# Design review: a nanobody against Cas2

The target was Cas2, a CRISPR-associated endoribonuclease from Halobacteria.

Target sequence: MQVIVVYDVPAKRTRIYRKLLRRRLEHLQYSVFFGELTAGQVTAMKNEIESELEPTDSIVVFEFDNPHAFDHTTFGDADEPGSRFT

The site combined a helix, the loop following it and a beta strand, and the binder was a 122-residue nanobody.

Starting nanobody: QWQLVESGGGLVQAGGSLRLSCTASGFTFSLEDMGWYRQTAGNEREWVAFIRSSGRTSYADSVKGRFTISRDNAKNTVYLQMNSLKPEDTAVYYCAALTLSSGVVFRRNVYWGQGTPVTVSS

Structure prediction before any mutation:
């Protein structure tokens, strides 16, 4: 399962989410992380996000079951994000 | 139906203290995360303090070290102890229950109380 995570949080809280997400995902740019996870890993990541979530925070998790569906999705970059940074 | 009733607001001089209370009903209080927000005229409500069901707390920078949020699950009550009050703390204070949104977006949904006015004079 391919995953993209985007967060919008106060600047002082960005380190919390960068540390949390780098356990399983690669930093693409700014507040965007990408990688391939198992269903169990996605569940674990979501639980960790929920445990840190404060009223100021917003996090979006995109999940793609089909590798071709990801190849056709643009997230502000024409290239496949994960392949350039792995 | 979820109900949040605030009390303890009023007029206080700068440097003074005030304790707000909020009594909850219509839901399992001990399982819910709670918070305080405030609103000045012509502005959006701003978050002030947050307390999780676990007891872990967080504060906005503008009130850190001066305000303390606490909860009493036996009384279904959340408190905001406000110390070293400043004129800029003047606002209507709202108790809130903060739930997790479901689905793709991780964000807090907010259920509001009616509000209690606080005025801090110089």
């Amino acid at each position: 399962m391919q995953v993209i995570v985007v967060y919008d949080v106060p600047a002082k809280r960005t380190r919390i989410y960068r540390k949390l997400l780098r356990r399983r995902l690669e930093h693409l740019q700014y507040s965007v992380f990408f990688g391939e996870l198992t269903a169990g890993q996605v569940t674990a990541m979501k639980n960790e996000i929920e445990s840190e979530l404060e009223p100021t925070d917003s996090i979006v998790v995109f999940e793609f079951d089909n590798p071709h569906a990801f190849d056709h999705t643009t997230f502000g970059d024409a290239d496949e994000p994960g392949s350039r940074f792995t | 139906q979820w109900q949040l009733v605030e009390s303890g607001g009023g007029l206080v001089q700068a440097g003074g203290s005030l304790r707000l209370s909020c009594t909850a009903s219509g839901f399992t209080f001990s399982l819910e995360d709670m918070g305080w927000y405030r609103q000045t005229a012509g502005n959006e409500r701003e978050w002030v303090a947050f307390i999780r069901s676990s007891g872990r707390t967080s504060y906005a920078d503008s009130v850190k070290g001066r305000f303390t949020i606490s909860r009493d699950n036996a009384k279904n009550t959340v408190y905001l102890q406000m110390n070293s009050l400043k004129p800029e703390d003047t606002a209507v204070y709202y108790c809130a229950a903060l739930t997790l949104s479901s689905g793709v977006v991780f964000r807090r949904n907010v259920y509001w109380g009616q509000g209690t006015p606080v005025t801090v004079s110089s």

Numbering is sequential along each chain and follows no antibody convention. All structures and binding outcomes here were predicted by computer, and none was measured.

In the starting model, the binder's CDR3 paired with the target strand S58–V61 and reached the helix carrying K46, I49 and E50. CDR2 met the end of that helix and the target loop L53–D57. From the binder's framework, W47 rested on the same loop, while D61 formed a salt bridge with target K12.

## 1. G103F

The first mutant, G103F in CDR3, was predicted to weaken binding relative to the starting design. Binder G103 had no persistent contact with the target, and the mutant could not be placed with confidence. Glycine permits backbone shapes that phenylalanine disfavors, but the contacts did not establish a cause. The starting design remained the running best.

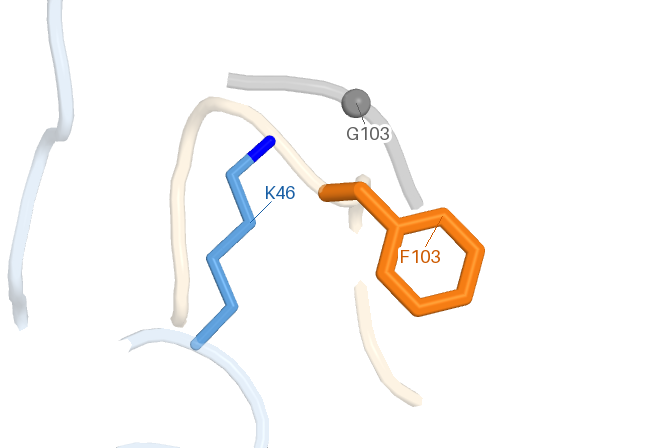
G103F near target K46, with the old side chain in gray, the new one in orange and the target in blue. The close-ups each come from a single predicted structure, whose polar contacts are dashed; the discussion ignores those that don't recur across predictions.

## 2. V104F

With V104F in CDR3, predicted binding was essentially unchanged. Binder V104 made a backbone hydrogen bond with target V61, and phenylalanine kept it while adding packing against target V60 and F62. A bond between backbones can survive a change of side chain, and the extra hydrophobic contact brought no evident benefit. The mutant was not retained.

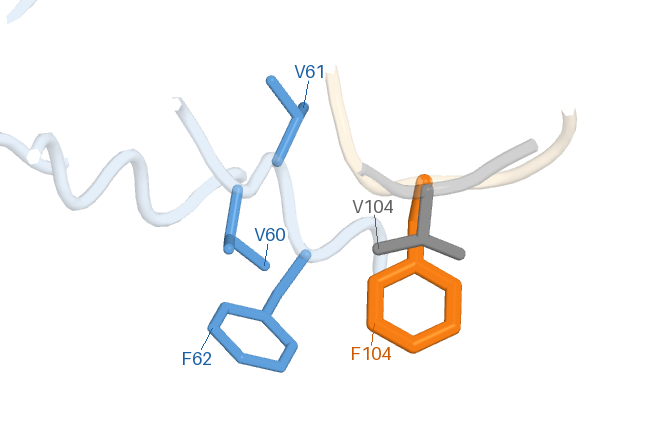
V104F beside target V60, V61 and F62.

## 3. L98Y+R107M

The CDR3 pair L98Y+R107M was expected to reduce affinity sharply. Binder L98 had rested on target P55, and binder R107 had hydrogen-bonded to target S58. No reliable arrangement emerged for the mutant. Methionine lacks arginine's polar end, and tyrosine may have crowded the proline, but the two effects could not be separated. Both replacements were dropped.

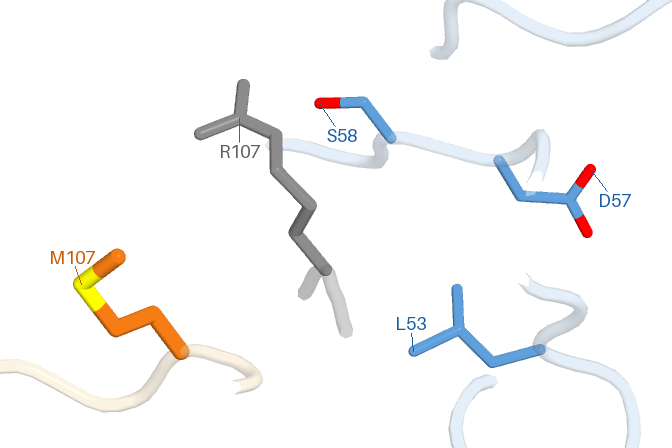
R107M, overlaid on the earlier design's pose, with target L53, D57 and S58.

## 4. G103F+V104F+R108Y

When G103F+V104F+R108Y were made together in CDR3, the modelled interface improved, and this mutant became the running best. Binder R108 had hydrogen-bonded to the backbone of target L53 and touched P55. Tyrosine gave up that bond and lay against target L53, E54 and P55, a loop surface that plausibly suited a flat ring. Binder F103 only grazed target K46 and E63, while binder F104 kept the backbone bond to target V61.

Elsewhere, binder R52 gained a hydrogen bond to the backbone of target E50, and binder R107 gained packing against target S58. R108Y was a tempting explanation, since neither phenylalanine had helped alone, but it was never isolated, so the gain belonged to the combination.

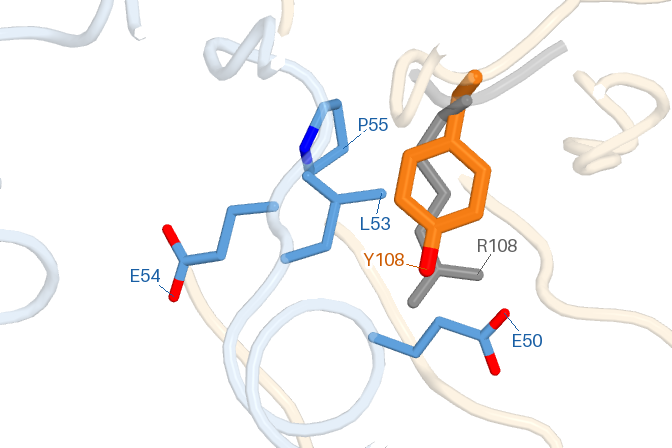
R108Y with target E50, L53, E54 and P55.

## 5. R107S

Predicted binding was much weaker with R107S in CDR3. Serine still touched target S58 but lost the hydrogen bond that arginine had made to it, and binder L100 lost contact with target L53. Being polar was apparently insufficient here, perhaps because serine lacked the reach. The running best kept R107.

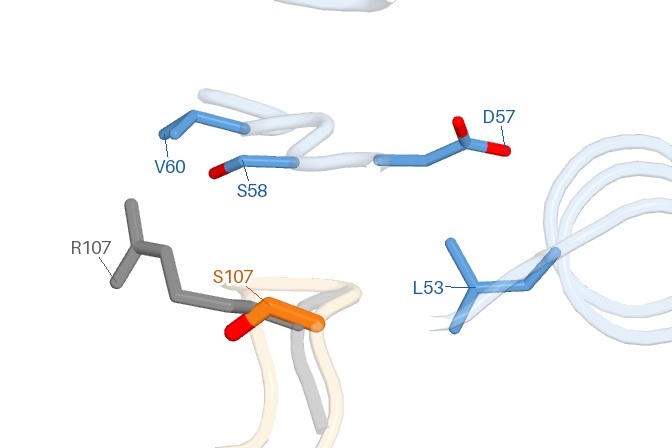
R107S with target L53, D57, S58 and V60.

## 6. F106G

The CDR3 replacement F106G was predicted to weaken binding severely and was discarded. Binder F106 had sat between the target's helix and strand, against K46, I49, E50, L53, I59 and V61, with its backbone bonded to that of I59. The glycine mutant had no dependable placement. Removing the ring probably emptied this largely hydrophobic pocket and may also have loosened CDR3.

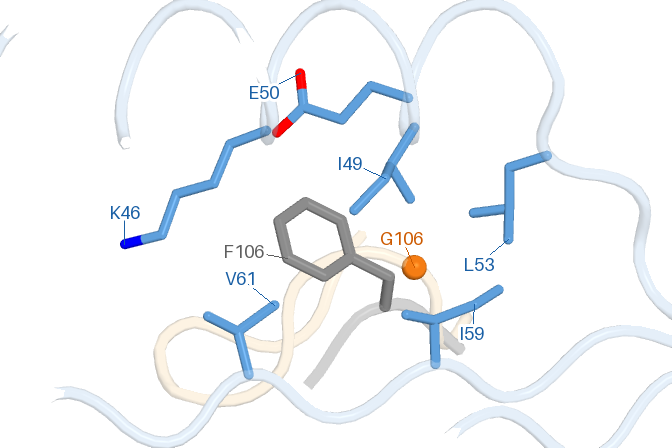
F106G among target K46, I49, E50, L53, I59 and V61.

## 7. F104Y+F106Y

With F104Y+F106Y, which added a hydroxyl to each of these CDR3 rings, the modelled interface deteriorated markedly. Binder Y104 kept its backbone bond to target V61 and reached target E63. Binder Y106 retained all the pocket neighbors and the backbone bond of phenylalanine, so the contacts did not explain the loss. One possibility was the cost of burying a hydroxyl among nonpolar side chains. Neither replacement was kept.

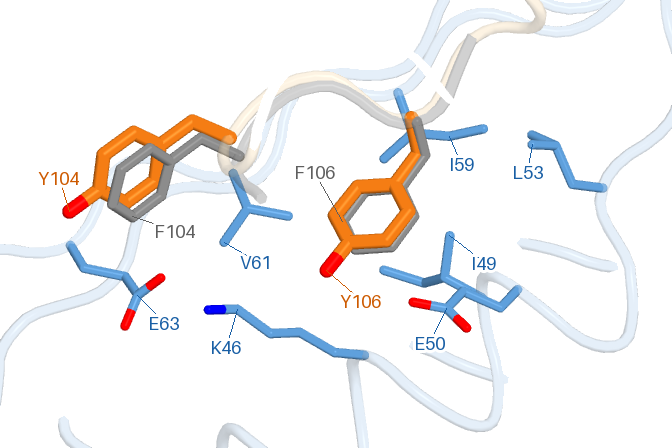
F104Y+F106Y with target K46, I49, E50, L53, I59, V61 and E63.

## 8. F104W+F106Y

F104W+F106Y was expected to reduce affinity, leaving the running best in place. Binder W104 kept the bond to target V61 and added packing on target V60. Binder Y106 again occupied the pocket, while binder L100 lost its contact with target L53. The setback was smaller than in the previous mutant, suggesting that tryptophan was better tolerated than tyrosine at binder position 104 in this setting. The shared F106Y was a plausible liability, though it was not tested alone.

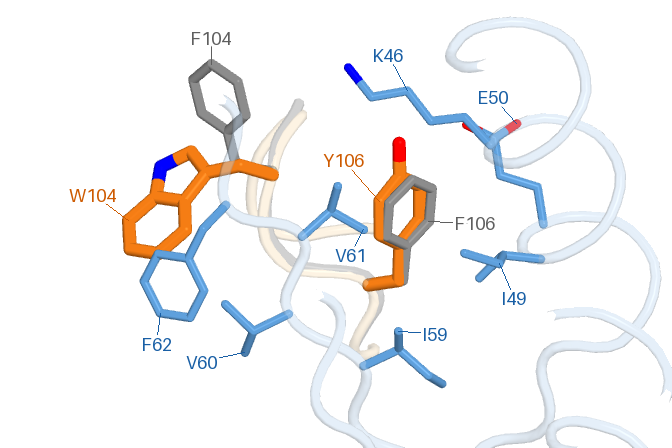
F104W+F106Y with target K46, I49, E50, I59, V60, V61 and F62.

## 9. F50M+L98R+F106Y

For F50M+L98R+F106Y, predicted binding was far weaker. Binder F50 in CDR2 and L98 in CDR3 had both leaned on target P55, while binder F106 filled the pocket. The mutant's position on the target was uncertain. Arginine brought charge to a position that had faced a nonpolar proline ring, but any of the replacements could have contributed, and none was carried forward.

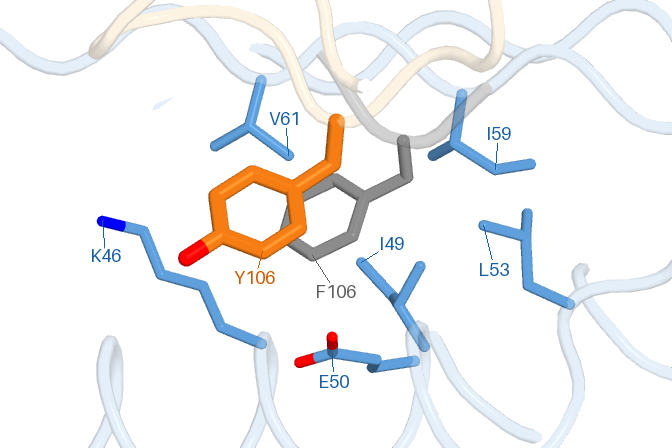
F106Y with target K46, I49, E50, L53, I59 and V61.

## 10. L98M+F103E+F106W

The CDR3 mutant L98M+F103E+F106W was predicted to weaken binding greatly and was set aside. Binder M98 still touched target P55, whereas binder E103 made no lasting contact. Binder W106 kept the backbone bond to target I59 but no longer packed against target L53 or V61, and binder Y108 lost target P55. The larger ring may have seated poorly in the pocket, although the accompanying replacements prevented a firm assignment.

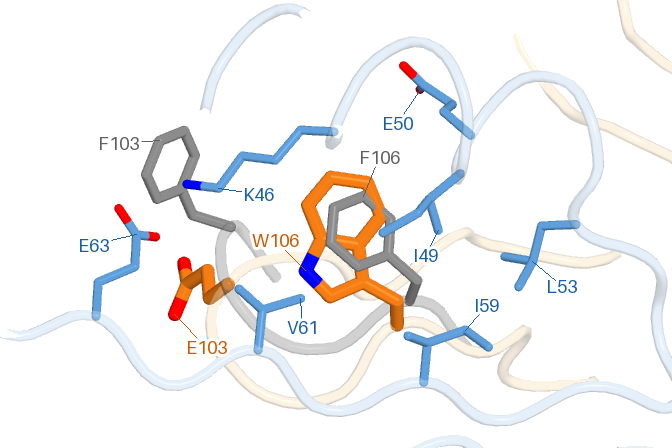
F103E+F106W with target K46, I49, E50, L53, I59, V61 and E63.

## 11. R56N+L98V

R56N+L98V, spanning CDR2 and CDR3, was expected to reduce affinity substantially. Binder R56 had donated a hydrogen bond to the backbone of target S51 near the helix end, and binder L98 had contacted target P55. The model gave no trustworthy complex for the mutant. Both side chains became shorter and may have fallen out of reach of their partners. The running best was unchanged.

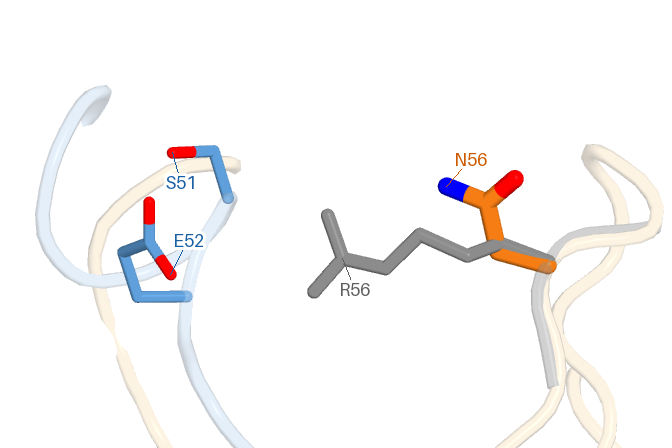
R56N, overlaid on the earlier design's pose, with target S51 and E52.

## 12. S54N+S101T

Predicted binding was stronger with S54N+S101T, and both replacements joined the running best. Neither binder position 54 in CDR2 nor 101 in CDR3 held a steady contact with the target, before or after. Direct contacts therefore offered no explanation. An effect on loop shape was conceivable, from either replacement or both.

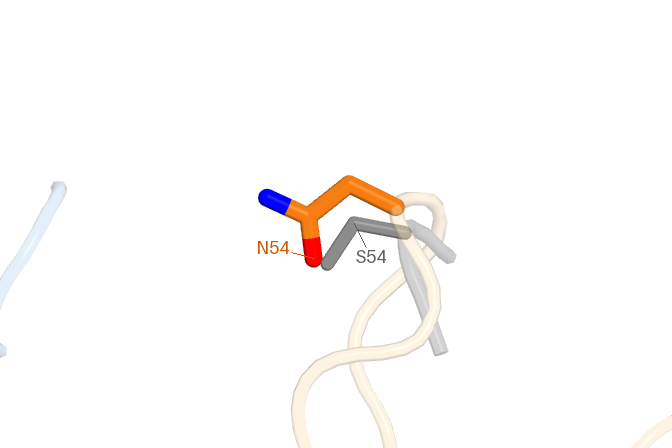
Binder replacement S54N, with no target residue near enough to draw.

## 13. F50H+F104M

With F50H+F104M, in CDR2 and CDR3 respectively, the modelled interface deteriorated sharply. Binder H50 still touched target P55, but binder L98 no longer did. Binder M104 preserved the backbone bond to target V61 and added contact with target F62. The more polar histidine may have been a poorer partner for proline, though its share of the loss was unresolved. The pair was not adopted.

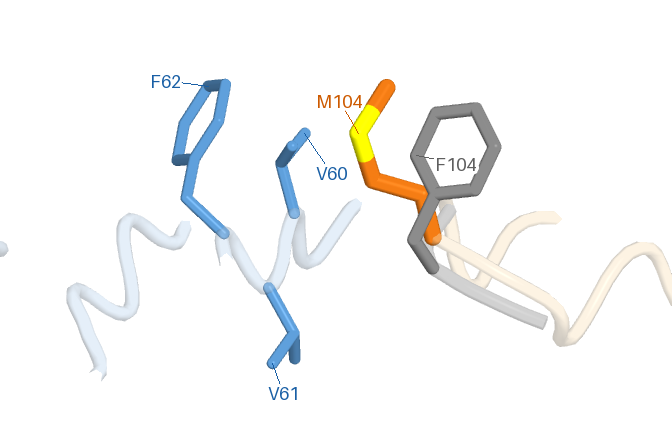
F104M beside target V60, V61 and F62.

## 14. F50M

On its own, F50M in CDR2 was predicted to weaken binding. Methionine maintained contact with target P55, and binder W47 gained contact with target E54. However, binder R52 lost its bond to the backbone of target S51, and binder L98 and L100 came away from target P55 and L53, respectively. The phenyl ring seemed to support the surrounding interface in a way the flexible chain did not. F50 stayed in the running best.

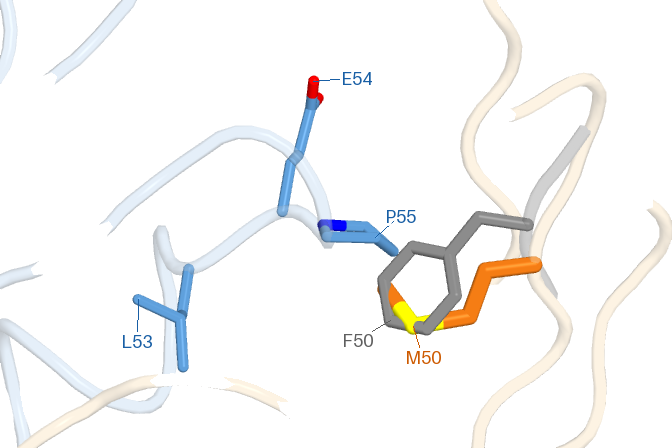
F50M with target L53, E54 and P55.

## 15. F104I+F106V

For the CDR3 pair F104I+F106V, predicted binding was much weaker, and the mutant was dropped. The binder's phenylalanines had made backbone bonds to target V61 and I59, with F106 also filling the pocket. No convincing bound arrangement remained. Valine is hydrophobic but was probably too small to span the space between helix and strand, although F104I may also have contributed.

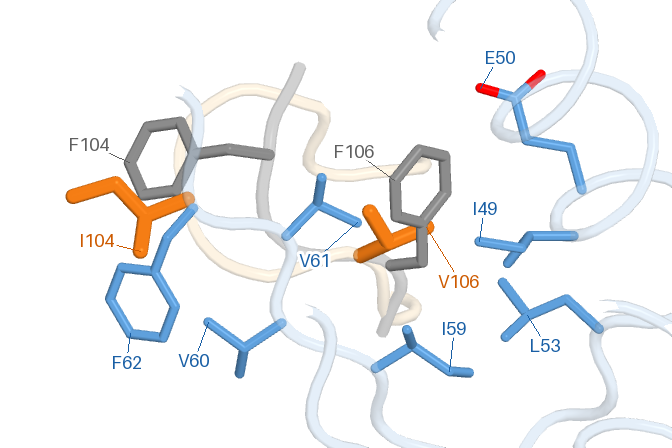
F104I+F106V with target I49, E50, L53, I59, V60, V61 and F62.

## 16. R56F+R107N+Y108D

R56F+R107N+Y108D was expected to reduce affinity greatly. Binder R56 in CDR2 had bonded to the backbone of target S51. In CDR3, R107 had bonded to target S58, and Y108 had lain against target L53 and E54. The mutant could not be positioned reliably. Removing both arginines and adding an aspartate plausibly disfavored a site bearing the acidic E50, E52, E54 and D57, besides putting those contacts at risk. None of the replacements was kept.

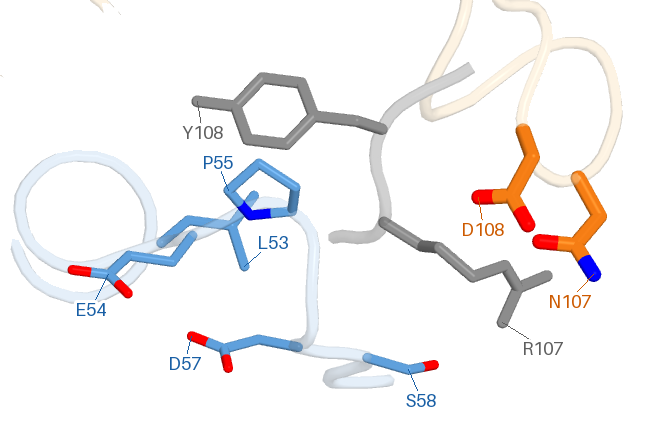
R107N+Y108D, overlaid on the earlier design's pose, with target L53, E54, P55, D57 and S58.

## 17. V110P

V110P in CDR3 was expected to enhance affinity and entered the running best. Neither valine nor proline made a sustained contact with the target, and binder L98 lost its packing on target P55, so the contacts did not account for the gain. Proline restricts the backbone and may have steadied CDR3 in a suitable shape.

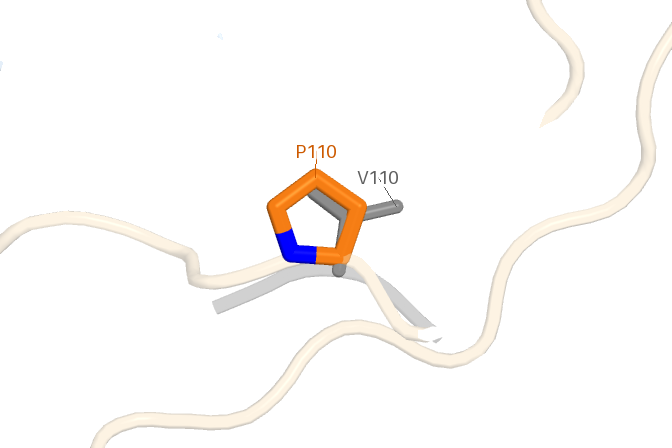
Binder replacement V110P, with no target residue near enough to draw.

## The final design

The best design overall carried S54N+S101T+G103F+V104F+R108Y+V110P, accumulated from mutants 4, 12 and 17. Its predicted binding was far stronger than that of the starting nanobody, and its interface was modelled with confidence. In that model, the backbone of binder F103 also formed a hydrogen bond with target K46.

Final nanobody: QWQLVESGGGLVQAGGSLRLSCTASGFTFSLEDMGWYRQTAGNEREWVAFIRSNGRTSYADSVKGRFTISRDNAKNTVYLQMNSLKPEDTAVYYCAALTLTSFFVFRYNPYWGQGTPVTVSS

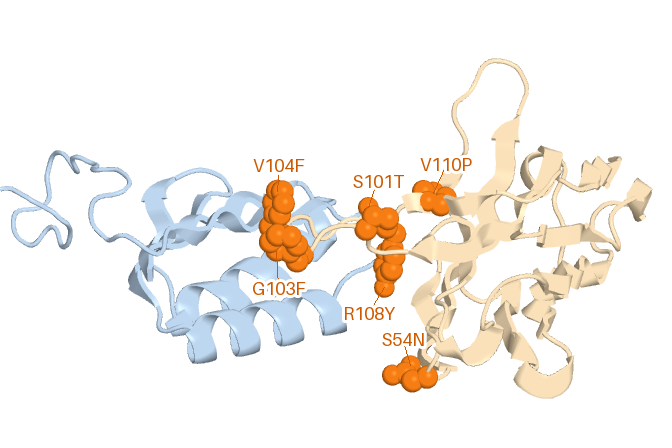
The final complex, with the target in pale blue, the binder in pale orange and side chains that differ from the start as orange spheres.

## What this target wants from a binder

The predictions favored a CDR3 that paired with the target strand, through backbone bonds from binder positions 104 and 106 to target V61 and I59, and placed F106 in the pocket between strand and helix. Glycine at 106 was very costly, and every combination carrying valine, tyrosine or tryptophan there also lost ground. Binder position 104 accepted valine or phenylalanine, and extra contacts from it were no guarantee of improvement.

Around target P55, the favored binder presented the aromatic W47, F50 and Y108. Of these, only F50 was tested alone, and it outperformed methionine. Leucine was the safest choice at binder position 98, since every combination replacing it fared poorly, even though its contact with the proline was absent from the final model.

The favored polar contacts came from long hydrogen-bond donors: binder R107 to target S58, and binder R52 and R56 to the backbone at the target's helix end. The predictions argued against shortening R107 and, less directly, against replacing R56 or adding negative charge near this acidic site. With that core preserved, they also favored replacements outside the direct contacts, namely S54N+S101T together and V110P.